Mutating a nanobody against 4-carboxymuconolactone decarboxylase

The target is the bacterial enzyme 4-carboxymuconolactone decarboxylase. The site spans its N-terminal helical region and a later stretch of helix and loop, and the binder is a nanobody of 112 residues. All structures and binding outcomes here are computed, and none is measured.

Target sequence: MNEKERHELGMQHRRAVLGDAWVDRATGNLNDFNREFQDLITRYAWGEIWSRPGLDRKTRSCMVLATCIALGRWEEFRLHVRGAFNNGLTQDEVKEVILQSAIYAGVPAANTAIHHAQAVISELNPPP

Starting nanobody: EVQLVESGGGLVQAGGSLRLSCVASGIRFNNGSSAWYRQPPGNERDWVATIIKKYTSAADSVKGRFTVSRDNAKNTLYLQMNSLEPEDTATYYCWDDGGHIWGQGTLVTVSS

Folding the sequences together gives this model.
Amino acid sequence: MNEKERHELGMQHRRAVLGDAWVDRATGNLNDFNREFQDLITRYAWGEIWSRPGLDRKTRSCMVLATCIALGRWEEFRLHVRGAFNNGLTQDEVKEVILQSAIYAGVPAANTAIHHAQAVISELNPPP
Amino acid sequence: EVQLVESGGGLVQAGGSLRLSCVASGIRFNNGSSAWYRQPPGNERDWVATIIKKYTSAADSVKGRFTVSRDNAKNTLYLQMNSLEPEDTATYYCWDDGGHIWGQGTLVTVSS
């Protein structure tokens, strides 16, 4: 796979996970300062890692959510709660990720994650 | 048990067409990610094409010639291969996200 192919495959995964509206806005915000970083993300997060056949997208979403909780990356957490629903997680499965994270990342972080997840759920009204 | 079974391979002359099929059992194809890979003789497995939800993507070497599609009612993934070239000779493998598995492959041989 060459770098052009990796970028194209990456953009398709990015749209499938984050949604067309989000990606269109991110694309509209491209400039000379951020372009190379956005290309890096598109190629290697989305085109290389997310496209690998070794792990399914639902499992990858769970890993991203747990990592964001552990590191306190709340903007990325909210984005990936949205992405998790696009990848087929249910509200109950997102809840299970947060409960699991309370044990290994701590109850205060999991409490913050509950509030962020509830906010996203309220905006999206996804299946239970 | 979960299985992916590829079919439709064979010997074809350059410029010809083939349609590969991959039938899933034990799982259902869905709006997730399904892909075709190929392994030329003596080489590593190369990515060919991916379908995820409504989006498709293909390697530059096959773009415009190969089309990936999925029929969820028939639980089947397809690869339509047109304008075949000798360098397309390979064993073609199906992969699906939902089953996290590979098929056993179908051989395509393109002769001059």
């Amino acid at each position: 796979m060459n770098e052009k192919e990796r970028h194209e495959l990456g953009m398709q995964h990015r749209r499938a996970v984050l949604g067309d509206a989000w990606v269109d806005r991110a694309t509209g915000n491209l400039n000379d300062f951020n372009r190379e970083f956005q290309d890096l993300i598109t190629r290697y997060a989305w085109g290389e890692i997310w496209s690998r056949p070794g792990l399914d997208r639902k499992t990858r979403s769970c890993m991203v959510l747990a990592t964001c909780i552990a590191l306190g990356r709340w903007e990325e957490f909210r984005l990936h709660v949205r992405g998790a629903f696009n990848n087929g997680l249910t509200q109950d499965e997102v809840k299970e990720v947060i409960l699991q994270s309370a044990i290994y990342a701590g109850v205060p972080a999991a409490n913050t994650a509950i509030h962020h997840a509830q906010a996203v759920i309220s905006e999206l009204n996804p299946p239970p | 048990e979960v299985q992916l079974v590829e079919s439709g391979g064979g010997l074809v002359q350059a410029g010809g067409s083939l349609r590969l099929s991959c039938v899933a059992s034990g799982i259902r194809f869905n709006n997730g990610s399904s892909a075709w890979y190929r392994q030329p003789p003596g080489n590593e497995r190369d990515w060919v094409a991916t379908i995820i939800k409504k989006y498709t993507s293909a390697a530059d070497s096959v773009k415009g010639r190969f089309t990936v599609s999925r029929d969820n009612a028939k639980n089947t993934l397809y690869l339509q291969m047109n304008s075949l070239e000798p360098e397309d000779t390979a064993t073609y493998y199906c992969w699906d996200d939902g089953g996290h598995i590979w098929g056993q492959g179908t051989l395509v041989t393109v002769s001059s």

Numbering runs sequentially along each chain and follows no antibody scheme. At the start, the nanobody's CDR2 lies against the target from L9 to D20, its CDR3 meets target P53 through R57, and its framework reaches target M1, E5, E8, L9 and P53. Every mutant is made from the incumbent, the best nanobody so far, and compared with it.

Binder K53, in CDR2, rests on target A16 and hydrogen bonds to the backbone of target A16 and N86. Following K53L, how does the mutant compare with the incumbent?

Result: It is predicted to bind worse and is set aside. No reliable pose emerges, but a plausible cause is that leucine's side chain cannot donate hydrogen bonds.

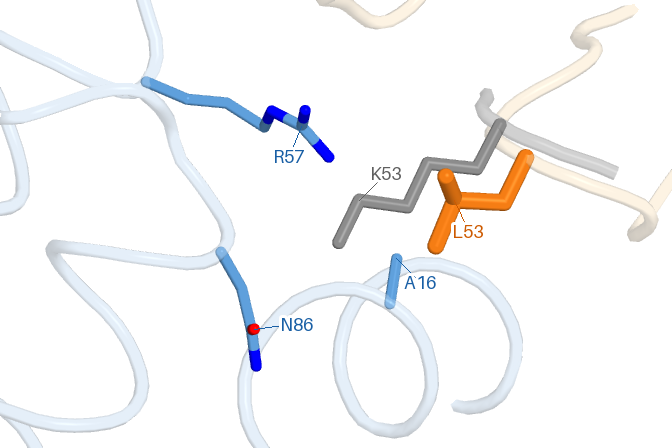
K53L is shown with the old side chain in gray, the new one in orange, and target A16, R57 and N86 in blue. The close-ups each come from a single predicted structure, whose polar contacts are dashed; the description keeps to bonds found in a majority of the models.

Binder D97, in CDR3, lies against target D56 and forms a salt bridge with target R57. Which binds more strongly, D97E or the incumbent?

Result: Neither; they look equivalent in the prediction, so D97 stays. Glutamate keeps both contacts and also leans on target R57, suggesting that there is room for a longer acid.

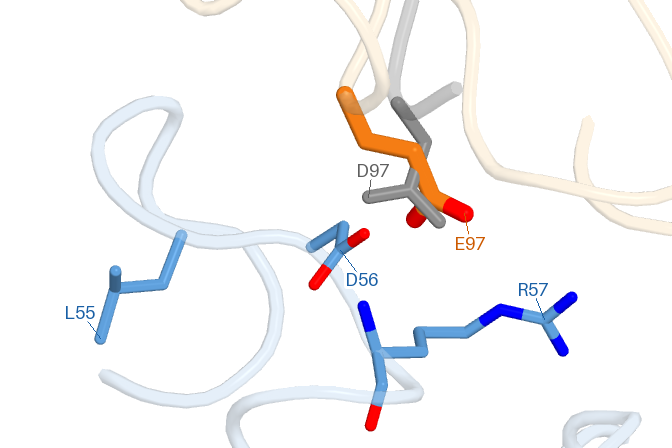
D97E is shown with target L55, D56 and R57.

Binder A59, in CDR2, only grazes target E5. Is A59K bad news for binding?

Result: No, the predicted effect is neither good nor bad, and the mutation is not kept. Binder W47 gains contact with target E5, but the lysine hardly meets that glutamate and forms no salt bridge.

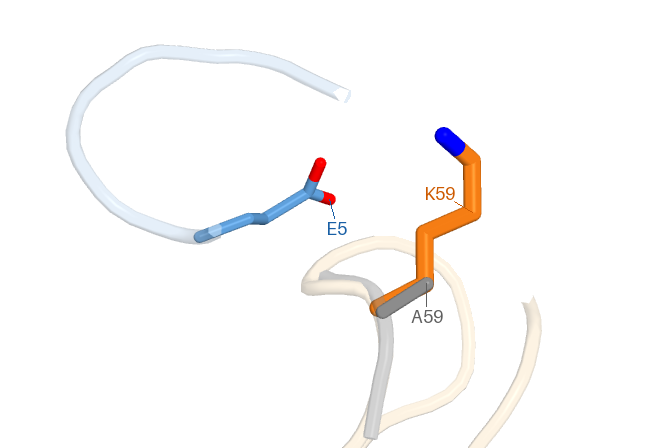
A59K is shown with target E5.

Would K53R, replacing the lysine that bonds to the backbone of target A16 and N86, improve affinity?

Result: No, predicted affinity is steady, and K53 stays. Arginine still rests on target A16, bonds to the backbone of target R15 and pairs with target D20. Binder W47 gains contact with target E5, while binder Y55 loses target A16. Unlike leucine, arginine offers new polar contacts, which may offset those lost.

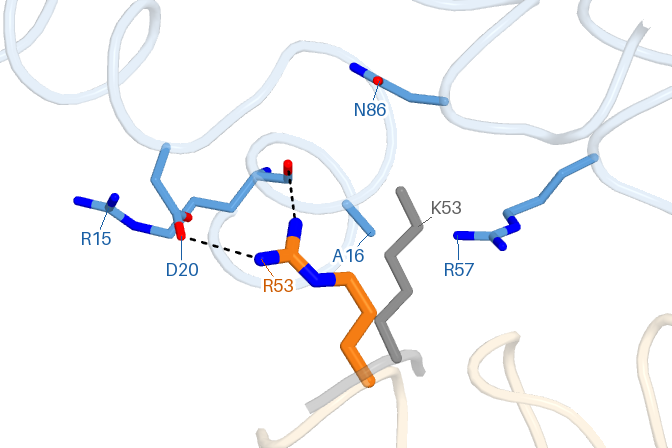
K53R is shown with target R15, A16, D20, R57 and N86.

Binder G32, in CDR1, is at the edge of contact with target R57. How does binding compare after G32S?

Result: The mutant is predicted to bind comparably and is not adopted. Serine is just as peripheral. Binder W95 loses its hydrogen bond to the backbone of target P53, apparently at little cost.

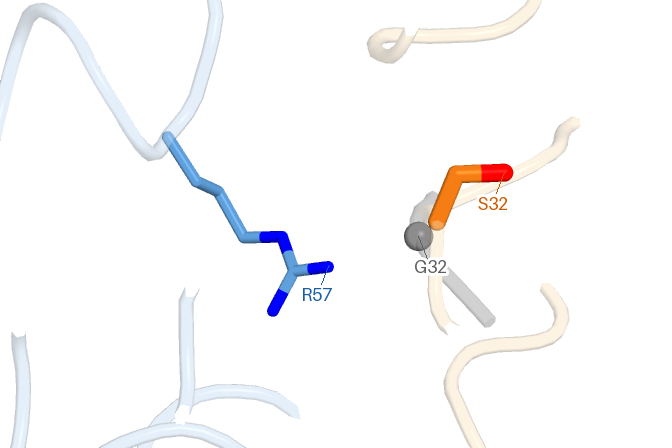
G32S is shown with target R57.

Binder N31, also in CDR1, scarcely reaches target R57. Does N31H or the incumbent bind more strongly?

Result: Their computed binding looks equivalent, so N31 remains. The mutant cannot be placed on the target with confidence, leaving the histidine's contacts unknown.

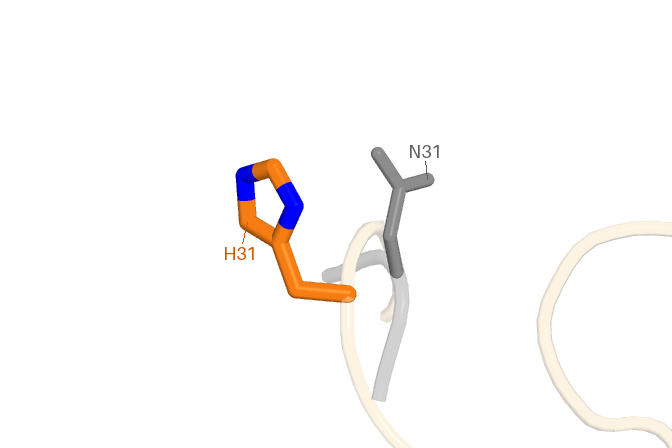
N31H is shown with no target residue close enough to be drawn.

Binder Y55, in CDR2, lies across target Q12, R15 and A16 and hydrogen bonds to target D20. Is Y55L bad news?

Result: Yes, predicted binding weakens, and Y55 stays. There is no trustworthy structure to inspect, but a short, branched leucine may cover this stretch of helix poorly.

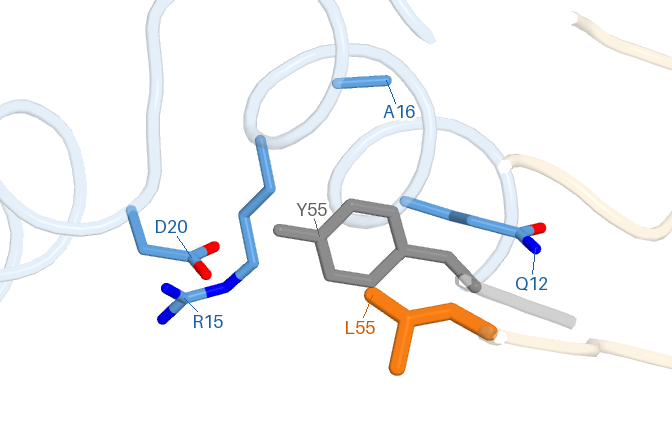
Y55L is shown with target Q12, R15, A16 and D20.

Binder S33, in CDR1, just brushes target H13. Does S33A improve affinity?

Result: No, modelled affinity holds steady, and the incumbent stands. Alanine only skims target H13 and R57, while binder D97 adds packing against that arginine. The serine hydroxyl seems to contribute little.

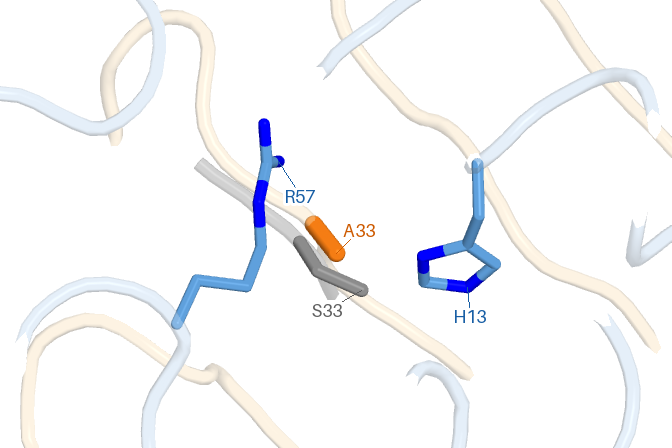
S33A is shown with target H13 and R57.

N31K changes a binder residue on the fringe of target R57, and Y55H replaces the ring that meets target Q12, R15, A16 and D20. With both mutations, how does the binder compare?

Result: It is predicted to bind worse, and neither is kept. The pose is uncertain. Histidine's smaller, more polar ring may be a poor substitute for tyrosine, but the two effects cannot be separated.

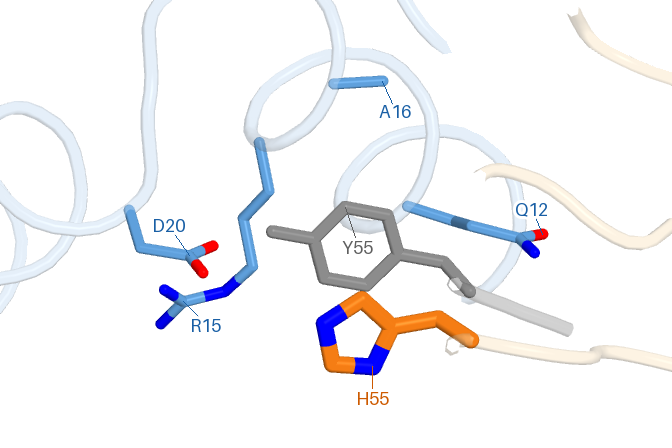
Y55H is shown with target Q12, R15, A16 and D20.

D97N turns the binder acid that touches target D56 and pairs with target R57 into a neutral amide. Which binds more strongly, mutant or incumbent?

Result: The incumbent is predicted to be stronger and stays. The mutant has no dependable pose. Since asparagine is about the size of aspartate and glutamate is tolerated, the lost charge is the likely cause.

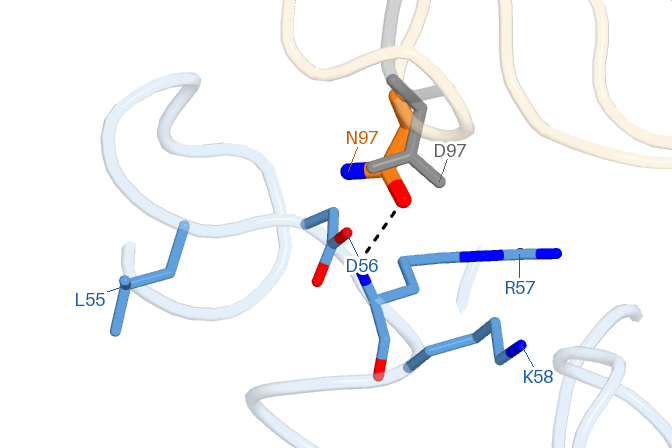
D97N is shown with target L55, D56, R57 and K58.

Y55M puts a flexible chain where the binder's tyrosine covers target Q12, R15 and A16 and bonds to target D20. Does that hurt binding?

Result: No, it is expected neither to hurt nor to help, and it is not carried forward. Methionine covers the same helical patch, and its backbone bonds to target Q12. Binder W47 gains target E5, binder K53 loses its packing on target A16 and bond to target N86, and binder K54 loses its salt bridge to target D20. The tyrosine's own bond to that aspartate also goes, so it appears dispensable.

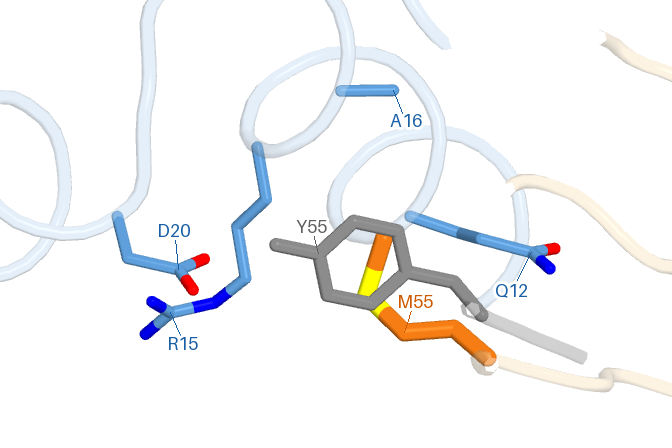
Y55M is shown with target Q12, R15, A16 and D20.

Binder T50, in CDR2, sits against target L9. Would T50R improve affinity?

Result: No, predicted affinity drops, and the mutation is discarded. No convincing pose is found. Arginine may be too long, or its charge too costly to bury beside a leucine.

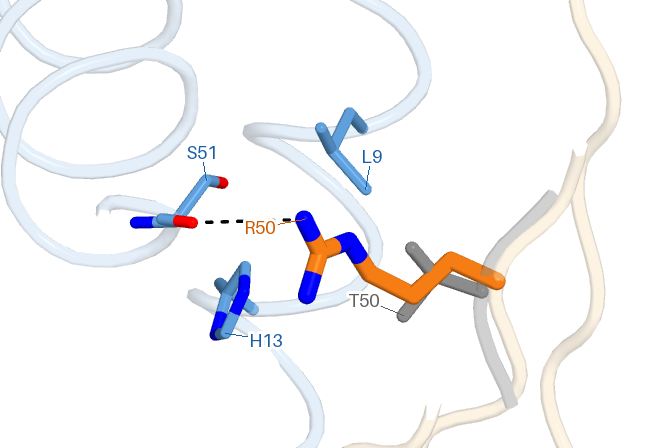
T50R is shown with target L9, H13 and S51.

D97K reverses the charge of the binder residue that touches target D56 and pairs with target R57. How does this mutant compare?

Result: Its computed binding is worse, so D97 stays. Its placement is unresolved, but lysine would probably repel the target arginine. Together with D97E and D97N, this points to a need for negative charge.

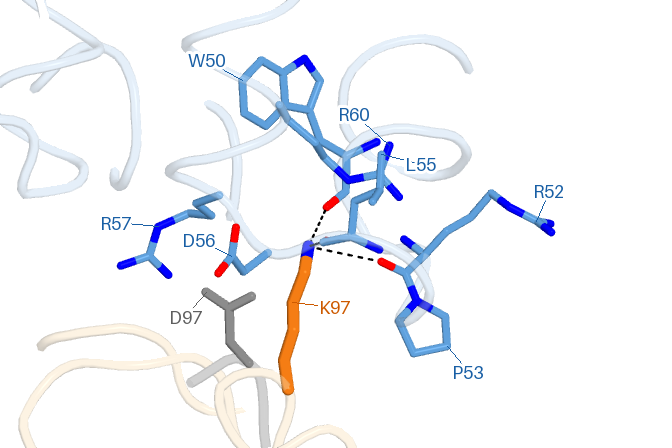
D97K is shown with target W50, R52, P53, L55, D56, R57 and R60.

Binder I52, in CDR2, contacts target H13, A16 and R57. Binder H100, in CDR3, bonds to the backbone of target P53 and G54 and rests on target G54 and L55. Which binds more strongly, the incumbent or a mutant with both I52L and H100N?

Result: They are predicted to be about equal, and neither mutation is kept. Without a reliable pose, it is unclear whether the replacements preserve the old contacts.

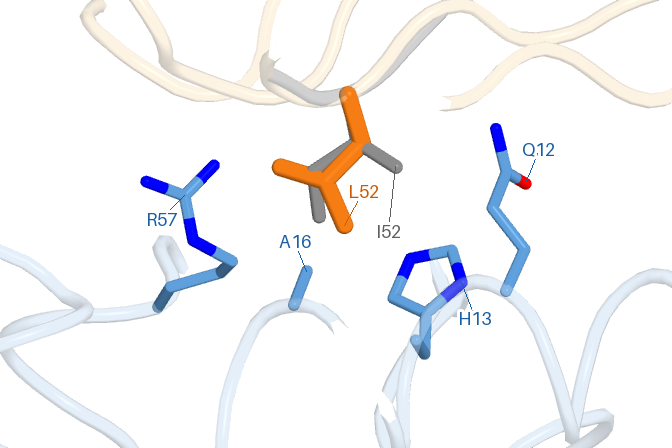
I52L is shown with target Q12, H13, A16 and R57.

S33W puts a large aromatic ring in CDR1, where the binder's serine hardly reaches target H13. Is that bad news for binding?

Result: No, the prediction is good news, and this mutant becomes the incumbent. Tryptophan packs against target H13, S51 and R57. Binder S57 gains a hydrogen bond to target Q12, and binder D97 and H100 add packing on target R57 and D56 respectively, although binder K53 loses its contacts with target A16 and N86. The ring probably fills a space between the two parts of the site that serine and alanine leave open.

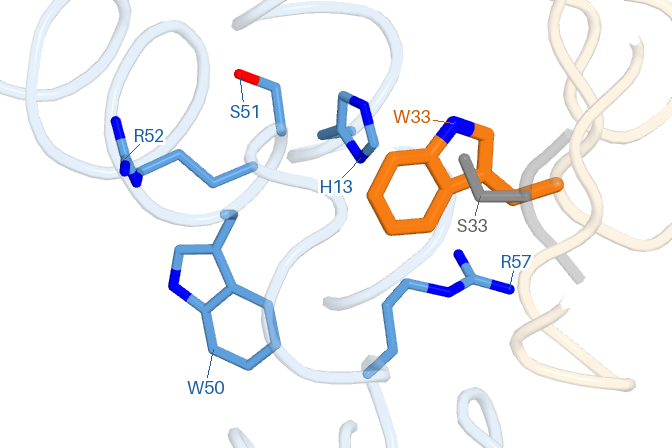
S33W is shown with target H13, W50, S51, R52 and R57.

Binder A59 still makes only glancing contact with target E5. Does A59R improve affinity?

Result: Yes, predicted affinity improves, and A59R joins S33W in the incumbent. Arginine merely grazes target M1 and E5, so direct contacts do not explain the gain. Attraction to the acidic helix is possible, but lysine brings no benefit in the starting design, so charge alone is a doubtful explanation.

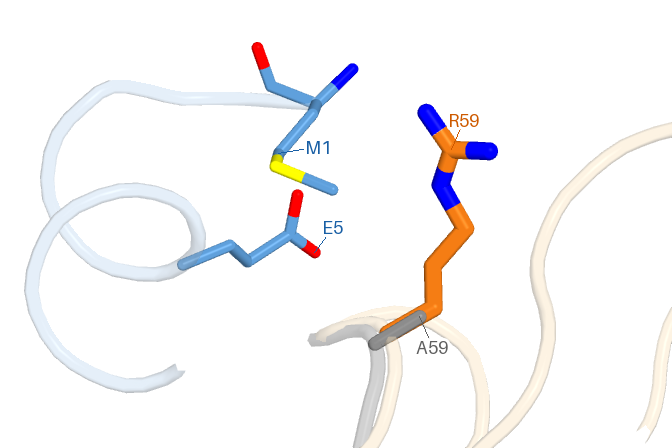
A59R is shown with target M1 and E5.

Binder S57, in CDR2, now hydrogen bonds to target Q12. Following S57V, how does binding compare with the incumbent's?

Result: The mutant is predicted to bind better and takes over. Valine nestles against target E8, L9 and Q12. The serine's hydrogen bond goes, as does one from the backbone of binder Y55 to target Q12, so the broader nonpolar contact seems to outweigh both.

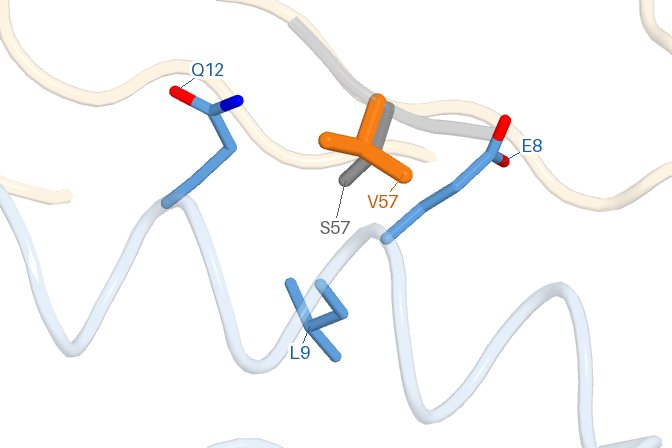
S57V is shown with target E8, L9 and Q12.

V57A trims the binder valine that meets target E8, L9 and Q12. Which binds more strongly, mutant or incumbent?

Result: The incumbent has the stronger predicted binding, and V57 stays. Alanine reaches only target L9, though binder I52 gains contact with target A16. This supports the idea that valine's extra bulk matters.

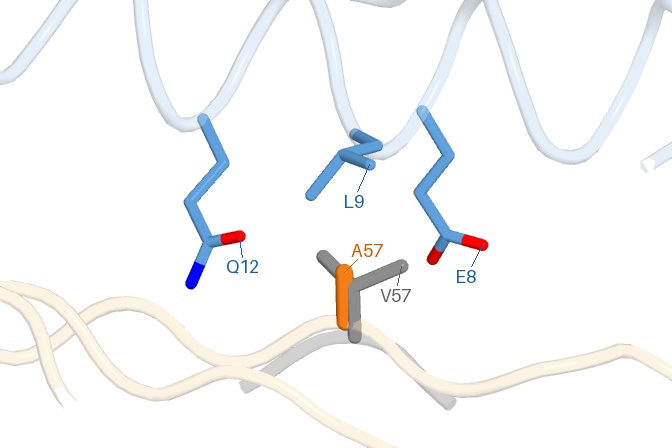
V57A is shown with target E8, L9 and Q12.

In the incumbent, binder T50 rests on target L9 and binder Y55 on target Q12. Is making T50Q and Y55E together bad news for binding?

Result: No, predicted binding improves, and both are kept. Binder Q50 retains target L9 and hydrogen bonds to target Q12 and H13, while binder E55 bonds to target Q12 through its own backbone. Binder I52 gains target A16, and binder V57 loses target L9. Glutamine may supply polar reach without arginine's charge, but neither mutation is tested alone, so neither can take the credit.

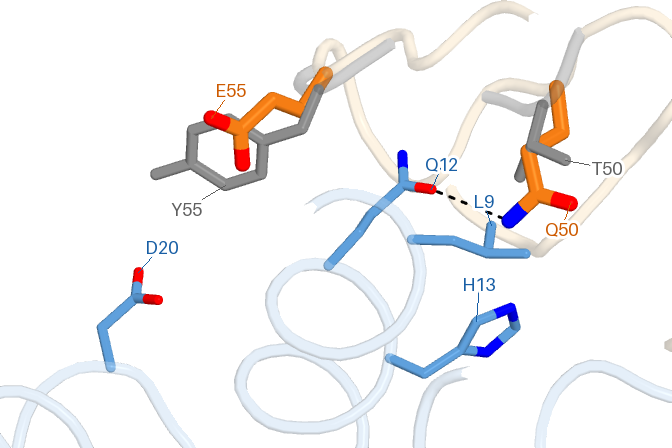
T50Q and Y55E are shown with target L9, Q12, H13 and D20.

The best design overall carries S33W, T50Q, Y55E, S57V and A59R. It is predicted to bind far better than the starting nanobody, and its interface is modelled with confidence.

Final nanobody: EVQLVESGGGLVQAGGSLRLSCVASGIRFNNGWSAWYRQPPGNERDWVAQIIKKETVARDSVKGRFTVSRDNAKNTLYLQMNSLEPEDTATYYCWDDGGHIWGQGTLVTVSS

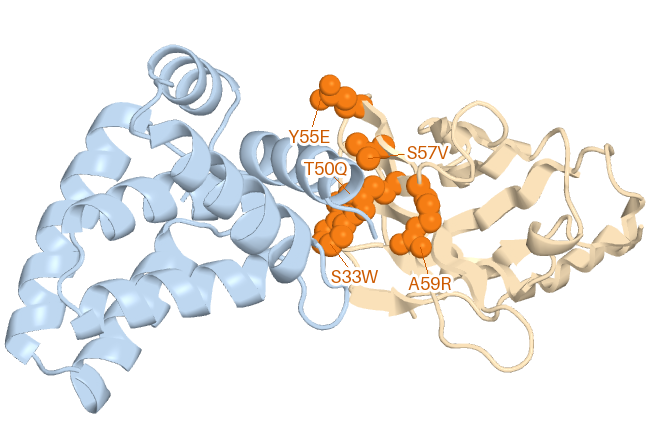
The final complex is shown with the target in pale blue, the binder in pale orange, and the side chains that differ from the start as orange spheres.

What does this target want from a binder? The predictions favor one that engages both the N-terminal helix and the loop leading to target R57. A large aromatic side chain at binder position 33 spans the two, and an acid at binder position 97, either aspartate or glutamate, pairs with the arginine. Binder Y37, W95 and W102 gather around target P53, while binder H100 follows target G54 through D56, although none of these is tested alone.

Along the helix, the predictions favor valine over serine or alanine at binder position 57, and the combination of glutamine at 50 with glutamate at 55. Arginine at binder position 59 is favored for unclear reasons. Binder W47 and I52 add nonpolar contact, and binder K63 forms a salt bridge with target E8.

The predictions argue against neutralizing or reversing the charge at binder position 97, putting arginine at 50, or shrinking the valine at 57. In the starting design they also disfavor leucine at binder position 53 or 55, where the longer, flexible arginine and methionine, respectively, are tolerated.